Researcher: The target is a muconolactone isomerase domain-containing protein from unclassified Chloroflexota: MQFLVLTKAGTTNLPPQVMLQLVRQTFEMVLEKREPRIKQAFSFAGERAGAFIIEAGSAEELSDIVSNLPFSGVVDVSIHALTTTEQALKTIKNAEQRVAQMAPAMGR

The starting binder is a nanobody: QVQLVESGGGLVQSGDSLRLSCTASGRDASIYLAGWYRQAPGKRRELVADINFNGFAGYADSVKGRFTISRDNTKDTVYLQMNSLKPEDTAVYYCNAYILASRRSYWGKGTQVTVSS

In silico complex, binder last:
């Protein structure tokens, strides 16, 4: 399964040097491929936020990956389970069919 | 309150090794992030190496391959093994630790390392 993990600077007041060290360590961990289940990582340009594409087989496995990020204790994290656009299209077509069947009969 | 105490500094010759220790004491002294900084006379203080709660270590380019940072959580202690020392490594070395429970950084008083040619 793929997950989108969004991170952003938390509301905690940290010494600036601590935040910078933890962010650098997180980038180094990712670039050195120390956690290969992180498939892609992005920093938001001009924002104190980032995104990771992570493959994990369970919520427990995902939680282990996220909790091992050096900055995990000092950022806010949101997690989104992903599906493919193909599956999303199938889901929407099924919903369109259900809605069409609920419509009142026309021509009266 | 947390206190940090460094030890292990001294005068050595070029090519020698030293091991610095930094021990945190006090209530809730678990270290989230620790680092060694150094400052030579007339120079800016620089980060030498750091290590976080899960053991991931980072190094300044000038010390990569020569210095190793490690930690022993049972003793709340962080170590800096300094190998192949050069005169350029001469500085006062300071321990810094961020304690997540207190949300504070603490500094040691420093230990002198002097490397003669």

How does it sit?

Modeller: All structures and binding effects here are computed, not measured. Numbering is sequential along each chain, without an antibody scheme. The nanobody lies along a target helix bearing Gln17, Val18, Gln21, Arg24 and Gln25. CDR3 covers the helix's start, CDR2 its far end, and both CDR1 and CDR2 reach the target loop around Pro70.

Researcher: Take the binder swap Gly58→Ser, in CDR2. The glycine grazes target Arg24 and Glu28. Would binding get stronger?

Modeller: Yes, it is predicted to. Ser58 hydrogen-bonds to both, probably because its small hydroxyl reaches polar partners that glycine cannot. This becomes the best design so far.

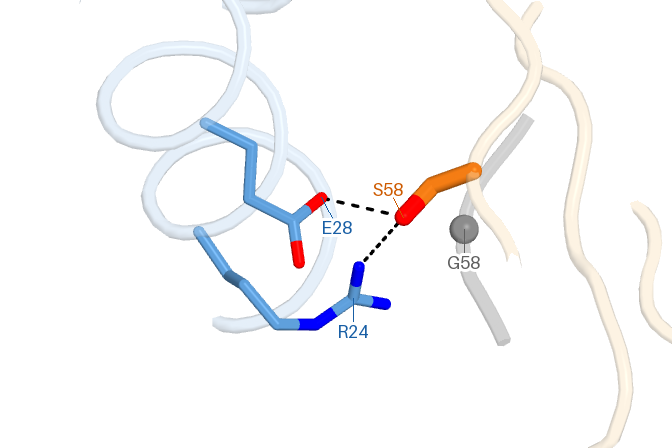
Gly58→Ser beside target Arg24 and Glu28, with the old side chain gray, the new one orange and target residues blue. The close-ups each come from a single predicted structure, whose polar contacts are dashed; a bond that most other predictions lack is treated as absent in the text.

Researcher: Keeping that, does Asn52→Ala favour binding? This CDR2 asparagine hydrogen-bonds to target Gln25.

Modeller: It favours binding in the model and is carried forward. Ala52 rests on target Pro70, while binder Tyr32 gains backbone hydrogen bonds to target Pro70 and Gly73. A methyl may suit the nonpolar proline ring better than an amide.

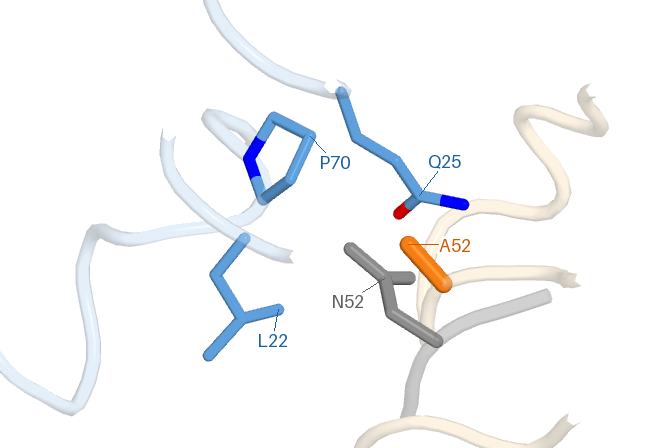
Asn52→Ala with target Leu22, Gln25 and Pro70.

Researcher: Each candidate builds on the best design so far. Does Asp50→Glu + Ser105→Asp hold on more tightly? Asp50 in CDR2 hydrogen-bonds to target Gln21 and Gln25 and salt-bridges Arg24; Ser105 in CDR3 brushes target Val18.

Modeller: Seemingly not; its predicted grip loosens greatly. Glu50 keeps the salt bridge but loses both hydrogen bonds, and Asp105 lies against target Val18. The longer glutamate may fit poorly, though either swap could be responsible.

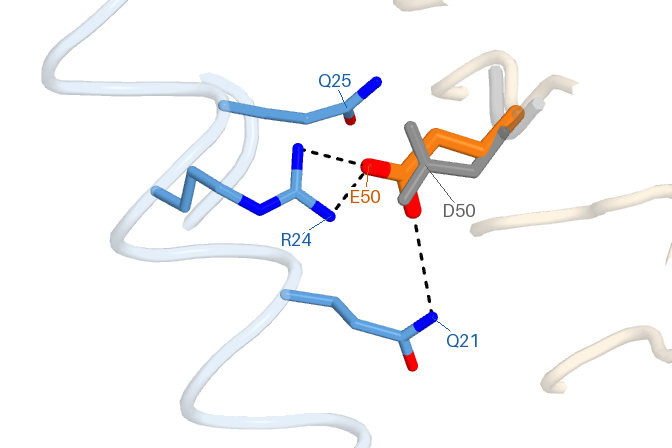
Asp50→Glu with target Gln21, Arg24 and Gln25.

Researcher: With Tyr98→Lys + Ser105→Glu, do we lose affinity? Tyr98 in CDR3 covers target Leu14 and Val18, and Ser105 skims the latter.

Modeller: Yes, predicted affinity falls. Lys98 keeps target Val18 and hydrogen-bonds to Gln21 but leaves Leu14, while Glu105 hardly engages. Losing a broad ring over a hydrophobic patch is a plausible cause.

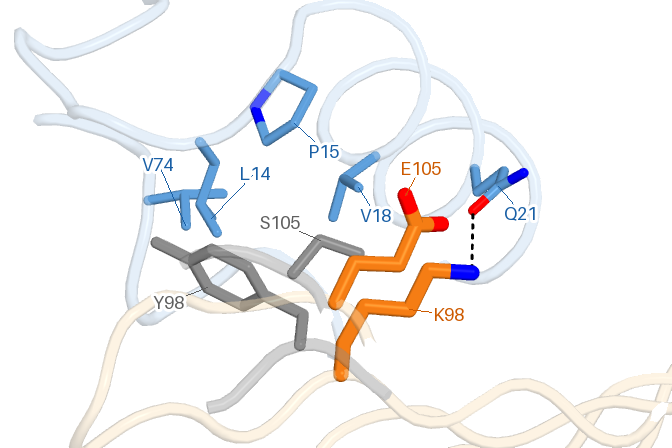
Tyr98→Lys + Ser105→Glu with target Leu14, Pro15, Val18 and Gln21.

Researcher: Does Asn54→Glu + Phe56→Lys, both in CDR2, enhance binding? Asn54 hydrogen-bonds to the backbone of target Asn68; Phe56 lies across target Gln25, Glu28, Met29, Glu32 and Arg34.

Modeller: No, predicted binding drops sharply. The complex has no reliable placement, so there are no new contacts to interpret.

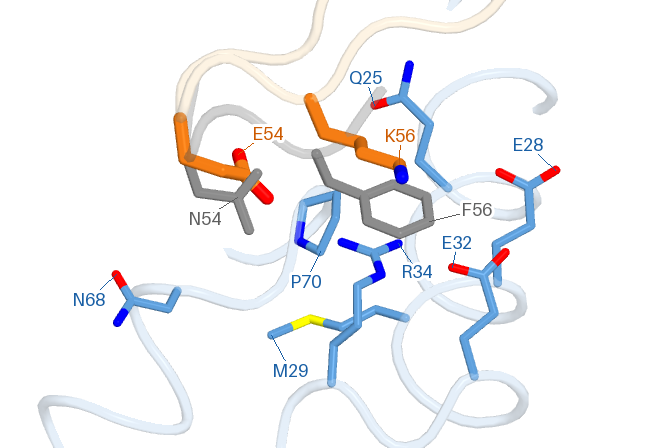
Asn54→Glu + Phe56→Lys with target Gln25, Glu28, Met29, Arg34 and Asn68.

Researcher: Would Asn54→Gln alone, at that bond to target Asn68, strengthen binding?

Modeller: No, it is expected to weaken. Gln54 hydrogen-bonds to target Ser72 and the Ser67 and Leu69 backbones, but binder Phe53 loses its hold on that loop. The longer amide seems to displace a more valuable neighbour.

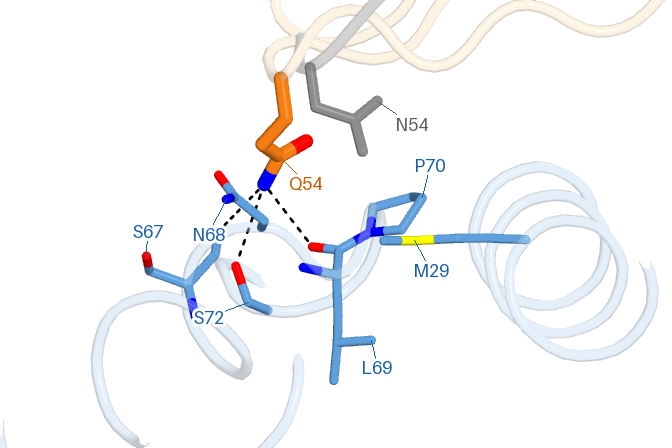
Asn54→Gln with target Ser67, Asn68, Leu69, Pro70 and Ser72.

Researcher: How does Phe56→Thr affect binding, replacing the ring that spans target Gln25 to Arg34?

Modeller: It strongly disfavours binding in the prediction. Thr56 touches only target Gln25 and Pro70, and binder Ala52 loses that proline. Threonine is probably too small to cover Met29 and the long side chains around it.

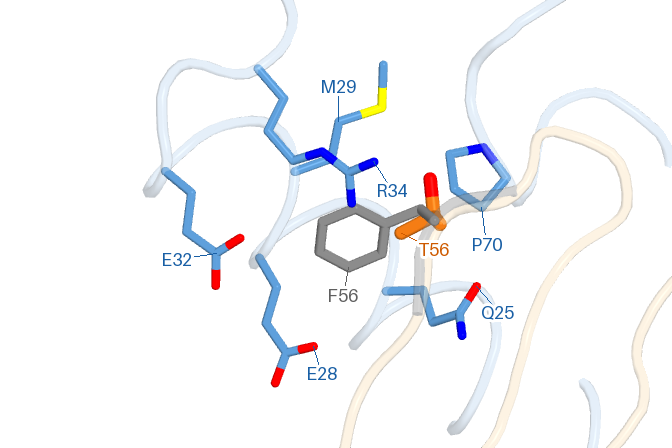
Phe56→Thr with target Gln25, Glu28, Met29, Glu32 and Arg34.

Researcher: Does Asp50→Asn + Arg103→Gln grip more tightly? Asp50 links target Gln21, Arg24 and Gln25; Arg103 in CDR3 just reaches target Thr12.

Modeller: Seemingly not; the modelled grip stays similar. Asn50 keeps both glutamine bonds, though the salt bridge and binder Ser58's bond to target Arg24 disappear. Gln103 stays peripheral. This suggests length matters more than charge at position 50.

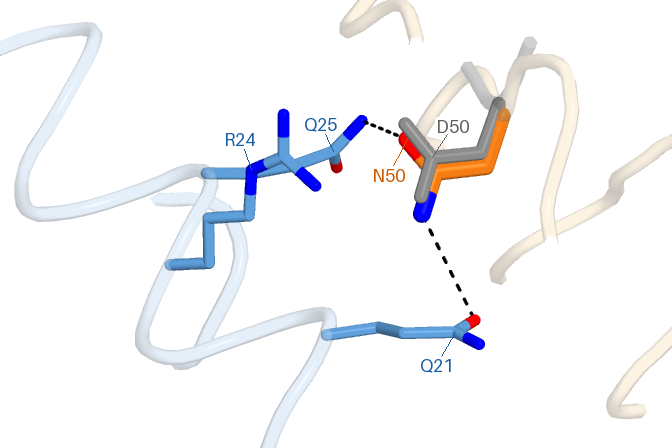
Asp50→Asn with target Gln21, Arg24 and Gln25.

Researcher: Does Tyr32→Phe cost affinity? This CDR1 tyrosine leans on target Leu22 and Gly73 and hydrogen-bonds to the Pro70 and Gly73 backbones.

Modeller: Yes, computed affinity falls. Phe32 retains only target Leu22. With the hydroxyl gone, the ring apparently loses its tether to the loop and gains nothing in exchange.

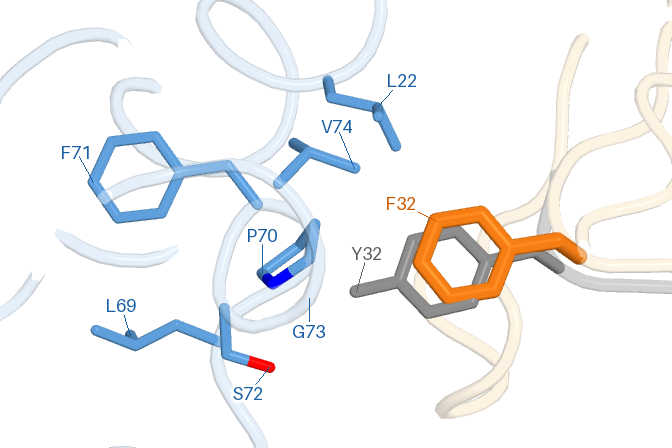
Tyr32→Phe with target Leu22, Pro70 and Gly73.

Researcher: Does Tyr98→Val + Ser105→Ile improve binding? Tyr98 covers target Leu14 and Val18, which Ser105 scarcely meets.

Modeller: No, it reduces predicted binding. Ile105 settles on target Pro15 and Val18, but Val98 misses Leu14, and binder Leu33 loses target Val18. Both replacements for Tyr98 abandon Leu14, hinting that the ring's reach matters, although neither comes alone.

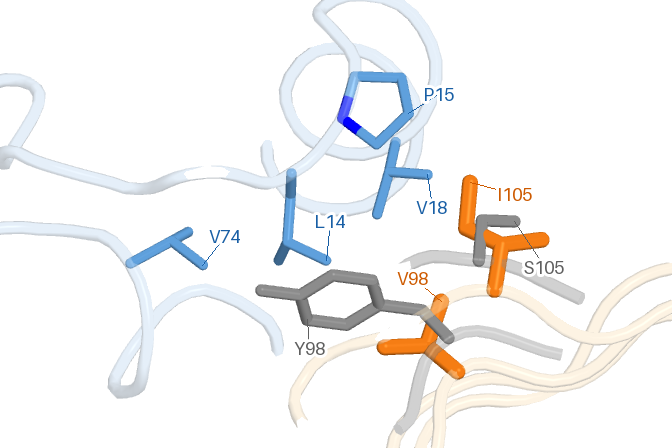
Tyr98→Val + Ser105→Ile with target Leu14, Pro15 and Val18.

Researcher: Would Tyr32→Leu + Leu33→Ile bind more strongly? Tyr32 bridges target Leu22 and the Pro70 loop; Leu33, also in CDR1, contacts target Val18, Gln21 and Leu22.

Modeller: No, predicted binding stays about the same. Leu32 keeps only target Leu22, and Ile33 trades Val18 for Gln25. Repacking might offset the lost hydrogen bonds, but the contacts don't clearly explain why this fares better than Phe32.

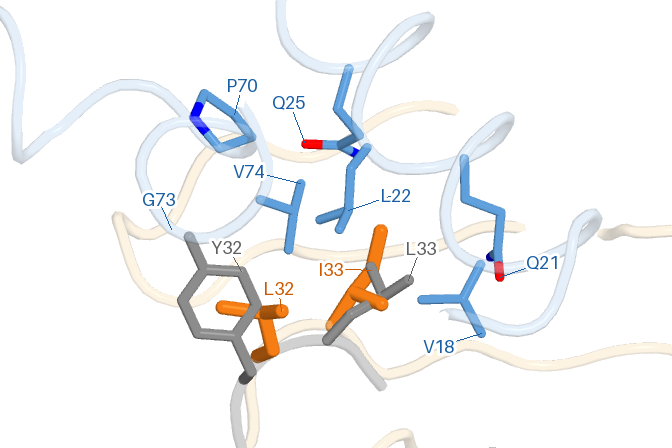
Tyr32→Leu + Leu33→Ile with target Val18, Gln21, Leu22, Gln25 and Pro70.

Researcher: Does Asn96→His help or hurt? This CDR3 asparagine hydrogen-bonds to target Gln17.

Modeller: Neither, in the model. His96 only brushes target Gln17, Val18 and Gln21, so the original bond probably contributes little.

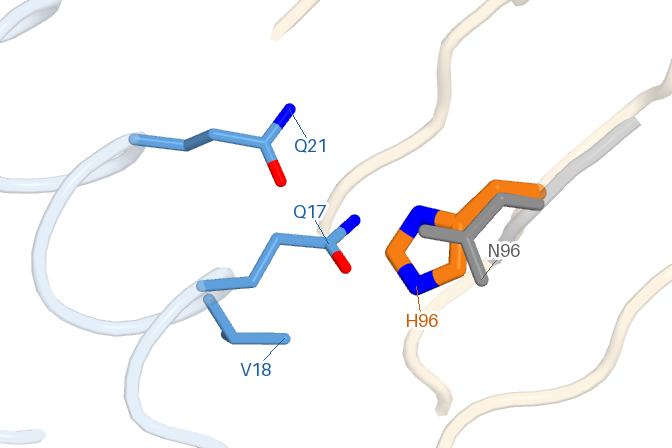
Asn96→His with target Gln17, Val18 and Gln21.

Researcher: Does Phe53→Val hold on more tightly? This CDR2 ring sits against target Asn68, Leu69 and Pro70.

Modeller: Seemingly not; the predicted grip is far looser. Val53 makes no lasting contact, although binder Asn54 now touches target Pro70. Being hydrophobic is apparently insufficient without the ring's reach.

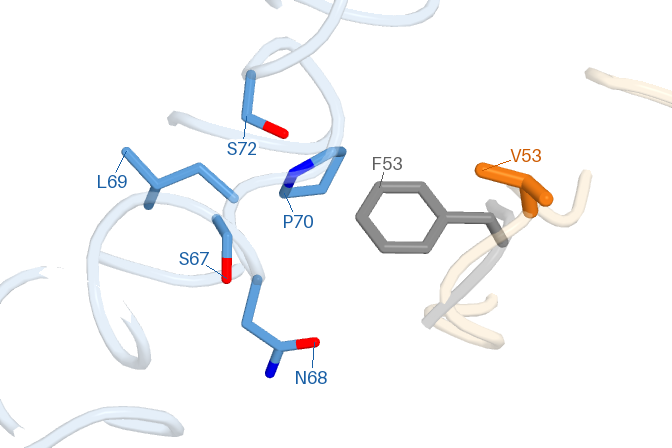
Phe53→Val with target Asn68, Leu69 and Pro70.

Researcher: With Asn54→Tyr + Phe56→Val, do we lose affinity? These replace the bond to target Asn68 and the ring over target Met29.

Modeller: Yes, predicted affinity falls steeply, and no dependable pose emerges. That fits the other losses at both positions, without telling us which swap matters more.

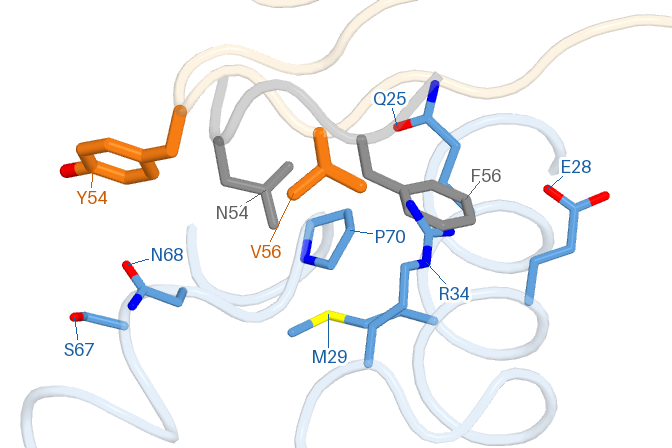
Asn54→Tyr + Phe56→Val with target Gln25, Glu28, Met29, Arg34 and Asn68.

Researcher: Does Phe53→Ser, at the ring on the target's Pro70 loop, enhance binding?

Modeller: No, modelled binding is reduced. Ser53 finds no steady partner, and binder Tyr32 stops resting on target Gly73. Again a short side chain seems unable to reach; the contacts don't explain why valine does worse.

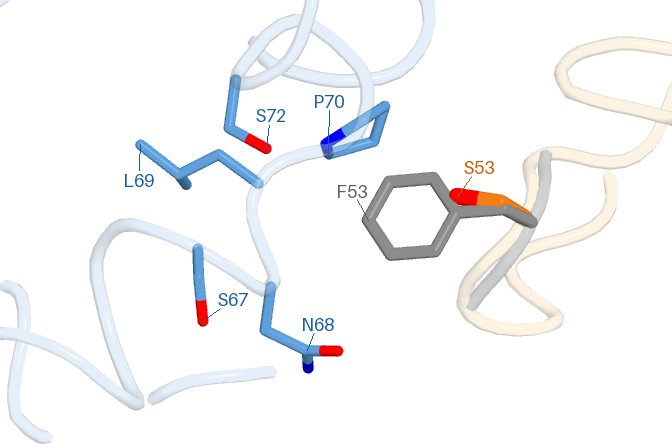
Phe53→Ser with target Asn68, Leu69 and Pro70.

Researcher: Would Phe53→Arg + Ser58→Arg strengthen binding? Phe53 lies on that loop, and Ser58 hydrogen-bonds to target Arg24 and Glu28.

Modeller: No, it is predicted to weaken greatly, with no trustworthy arrangement. Losing the ring could contribute, as could placing a bulky positive charge near target Arg24.

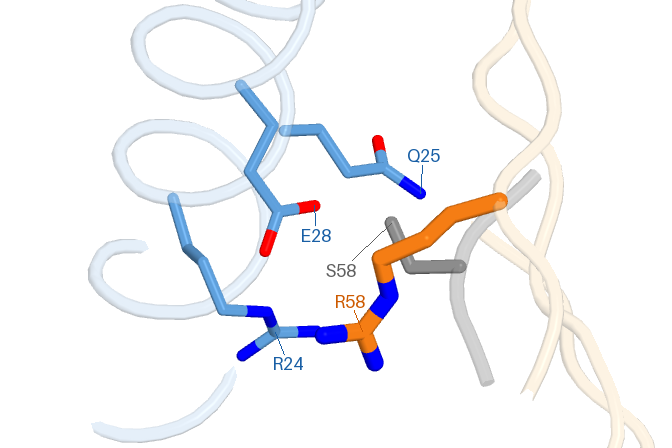
Ser58→Arg with target Arg24, Gln25 and Glu28.

Researcher: Is Asn54→Phe + Arg103→Phe favourable? Asn54 bonds to target Asn68, while Arg103 grazes target Thr12.

Modeller: It heavily disfavours predicted binding and leaves the pose uncertain. Every larger residue tried at 54 accompanies a loss, so crowding is plausible, but Phe103 may share the blame.

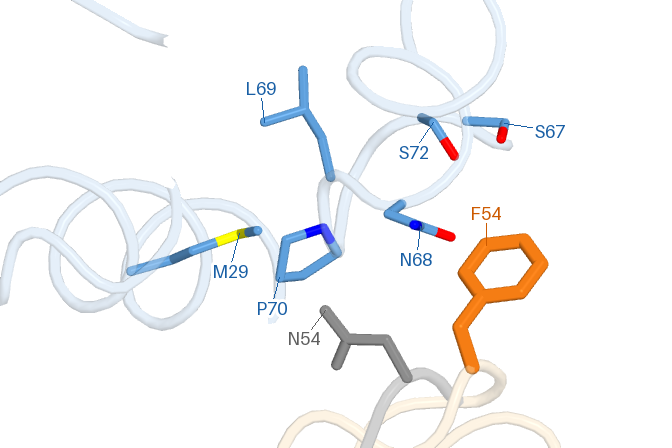
Asn54→Phe with target Ser67, Asn68, Pro70 and Ser72.

Researcher: Does Asn96→Gln + Ser105→Glu grip more tightly? Asn96 bonds to target Gln17, and Ser105 lightly touches target Val18.

Modeller: Seemingly yes; it is predicted to bind better and is kept. Gln96 hydrogen-bonds to target Gln21, Glu105 lies along Pro15 and Val18, and binder framework Tyr37 gains packing against target Gln17. Longer side chains may close gaps here, though neither swap earns the credit alone.

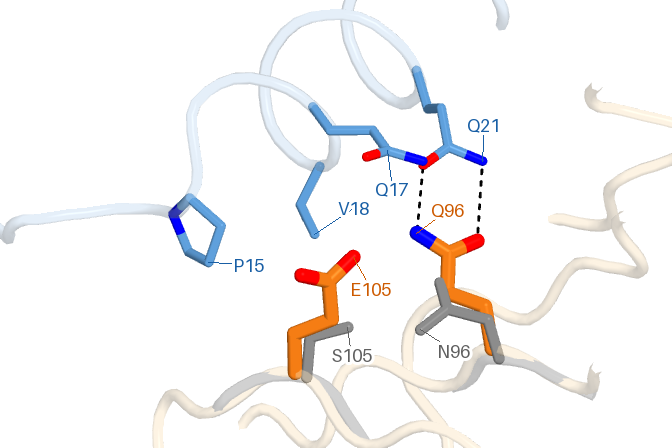
Asn96→Gln + Ser105→Glu with target Pro15, Gln17, Val18 and Gln21.

Researcher: Which design is best overall?

Modeller: That last candidate, carrying Asn52→Ala + Gly58→Ser + Asn96→Gln + Ser105→Glu: QVQLVESGGGLVQSGDSLRLSCTASGRDASIYLAGWYRQAPGKRRELVADIAFNGFASYADSVKGRFTISRDNTKDTVYLQMNSLKPEDTAVYYCQAYILASRREYWGKGTQVTVSS

It is predicted to bind far better than the start, with a confidently modelled interface.

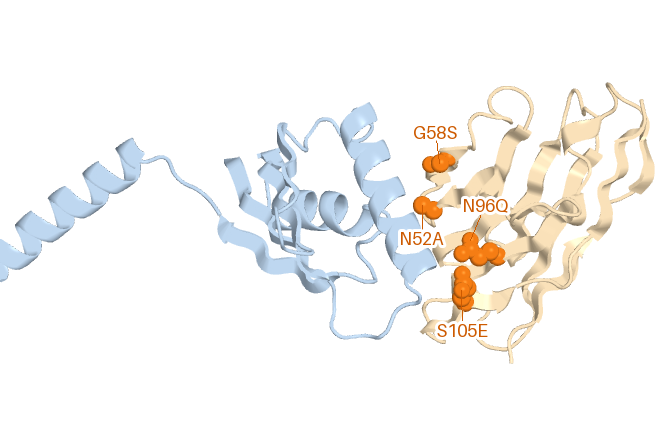
The final complex, with the target pale blue, the binder pale orange and side chains that differ from the start as orange spheres.

Researcher: So what does this target want from a binder?

Modeller: The predictions favour broad rings: binder Phe53 on the target's Pro70 loop, Phe56 over target Met29 and its neighbours, and probably Tyr98 over target Leu14 and Val18. Tyrosine beats phenylalanine at binder position 32, although leucine paired with Ile33 is tolerated.

They also favour compact side chains in the rest of the CDR2 contact surface: aspartate or asparagine at 50 for target Gln21 and Gln25, alanine at 52 against Pro70, asparagine at 54 for the Asn68 backbone, and serine at 58 for Arg24 and Glu28. In CDR3, Gln96 and Glu105 do well together near the target helix's start.

They argue against shrinking the rings at 53, 56 and 98, enlarging 54 and possibly 50, or accepting new hydrogen bonds at the expense of aromatic packing.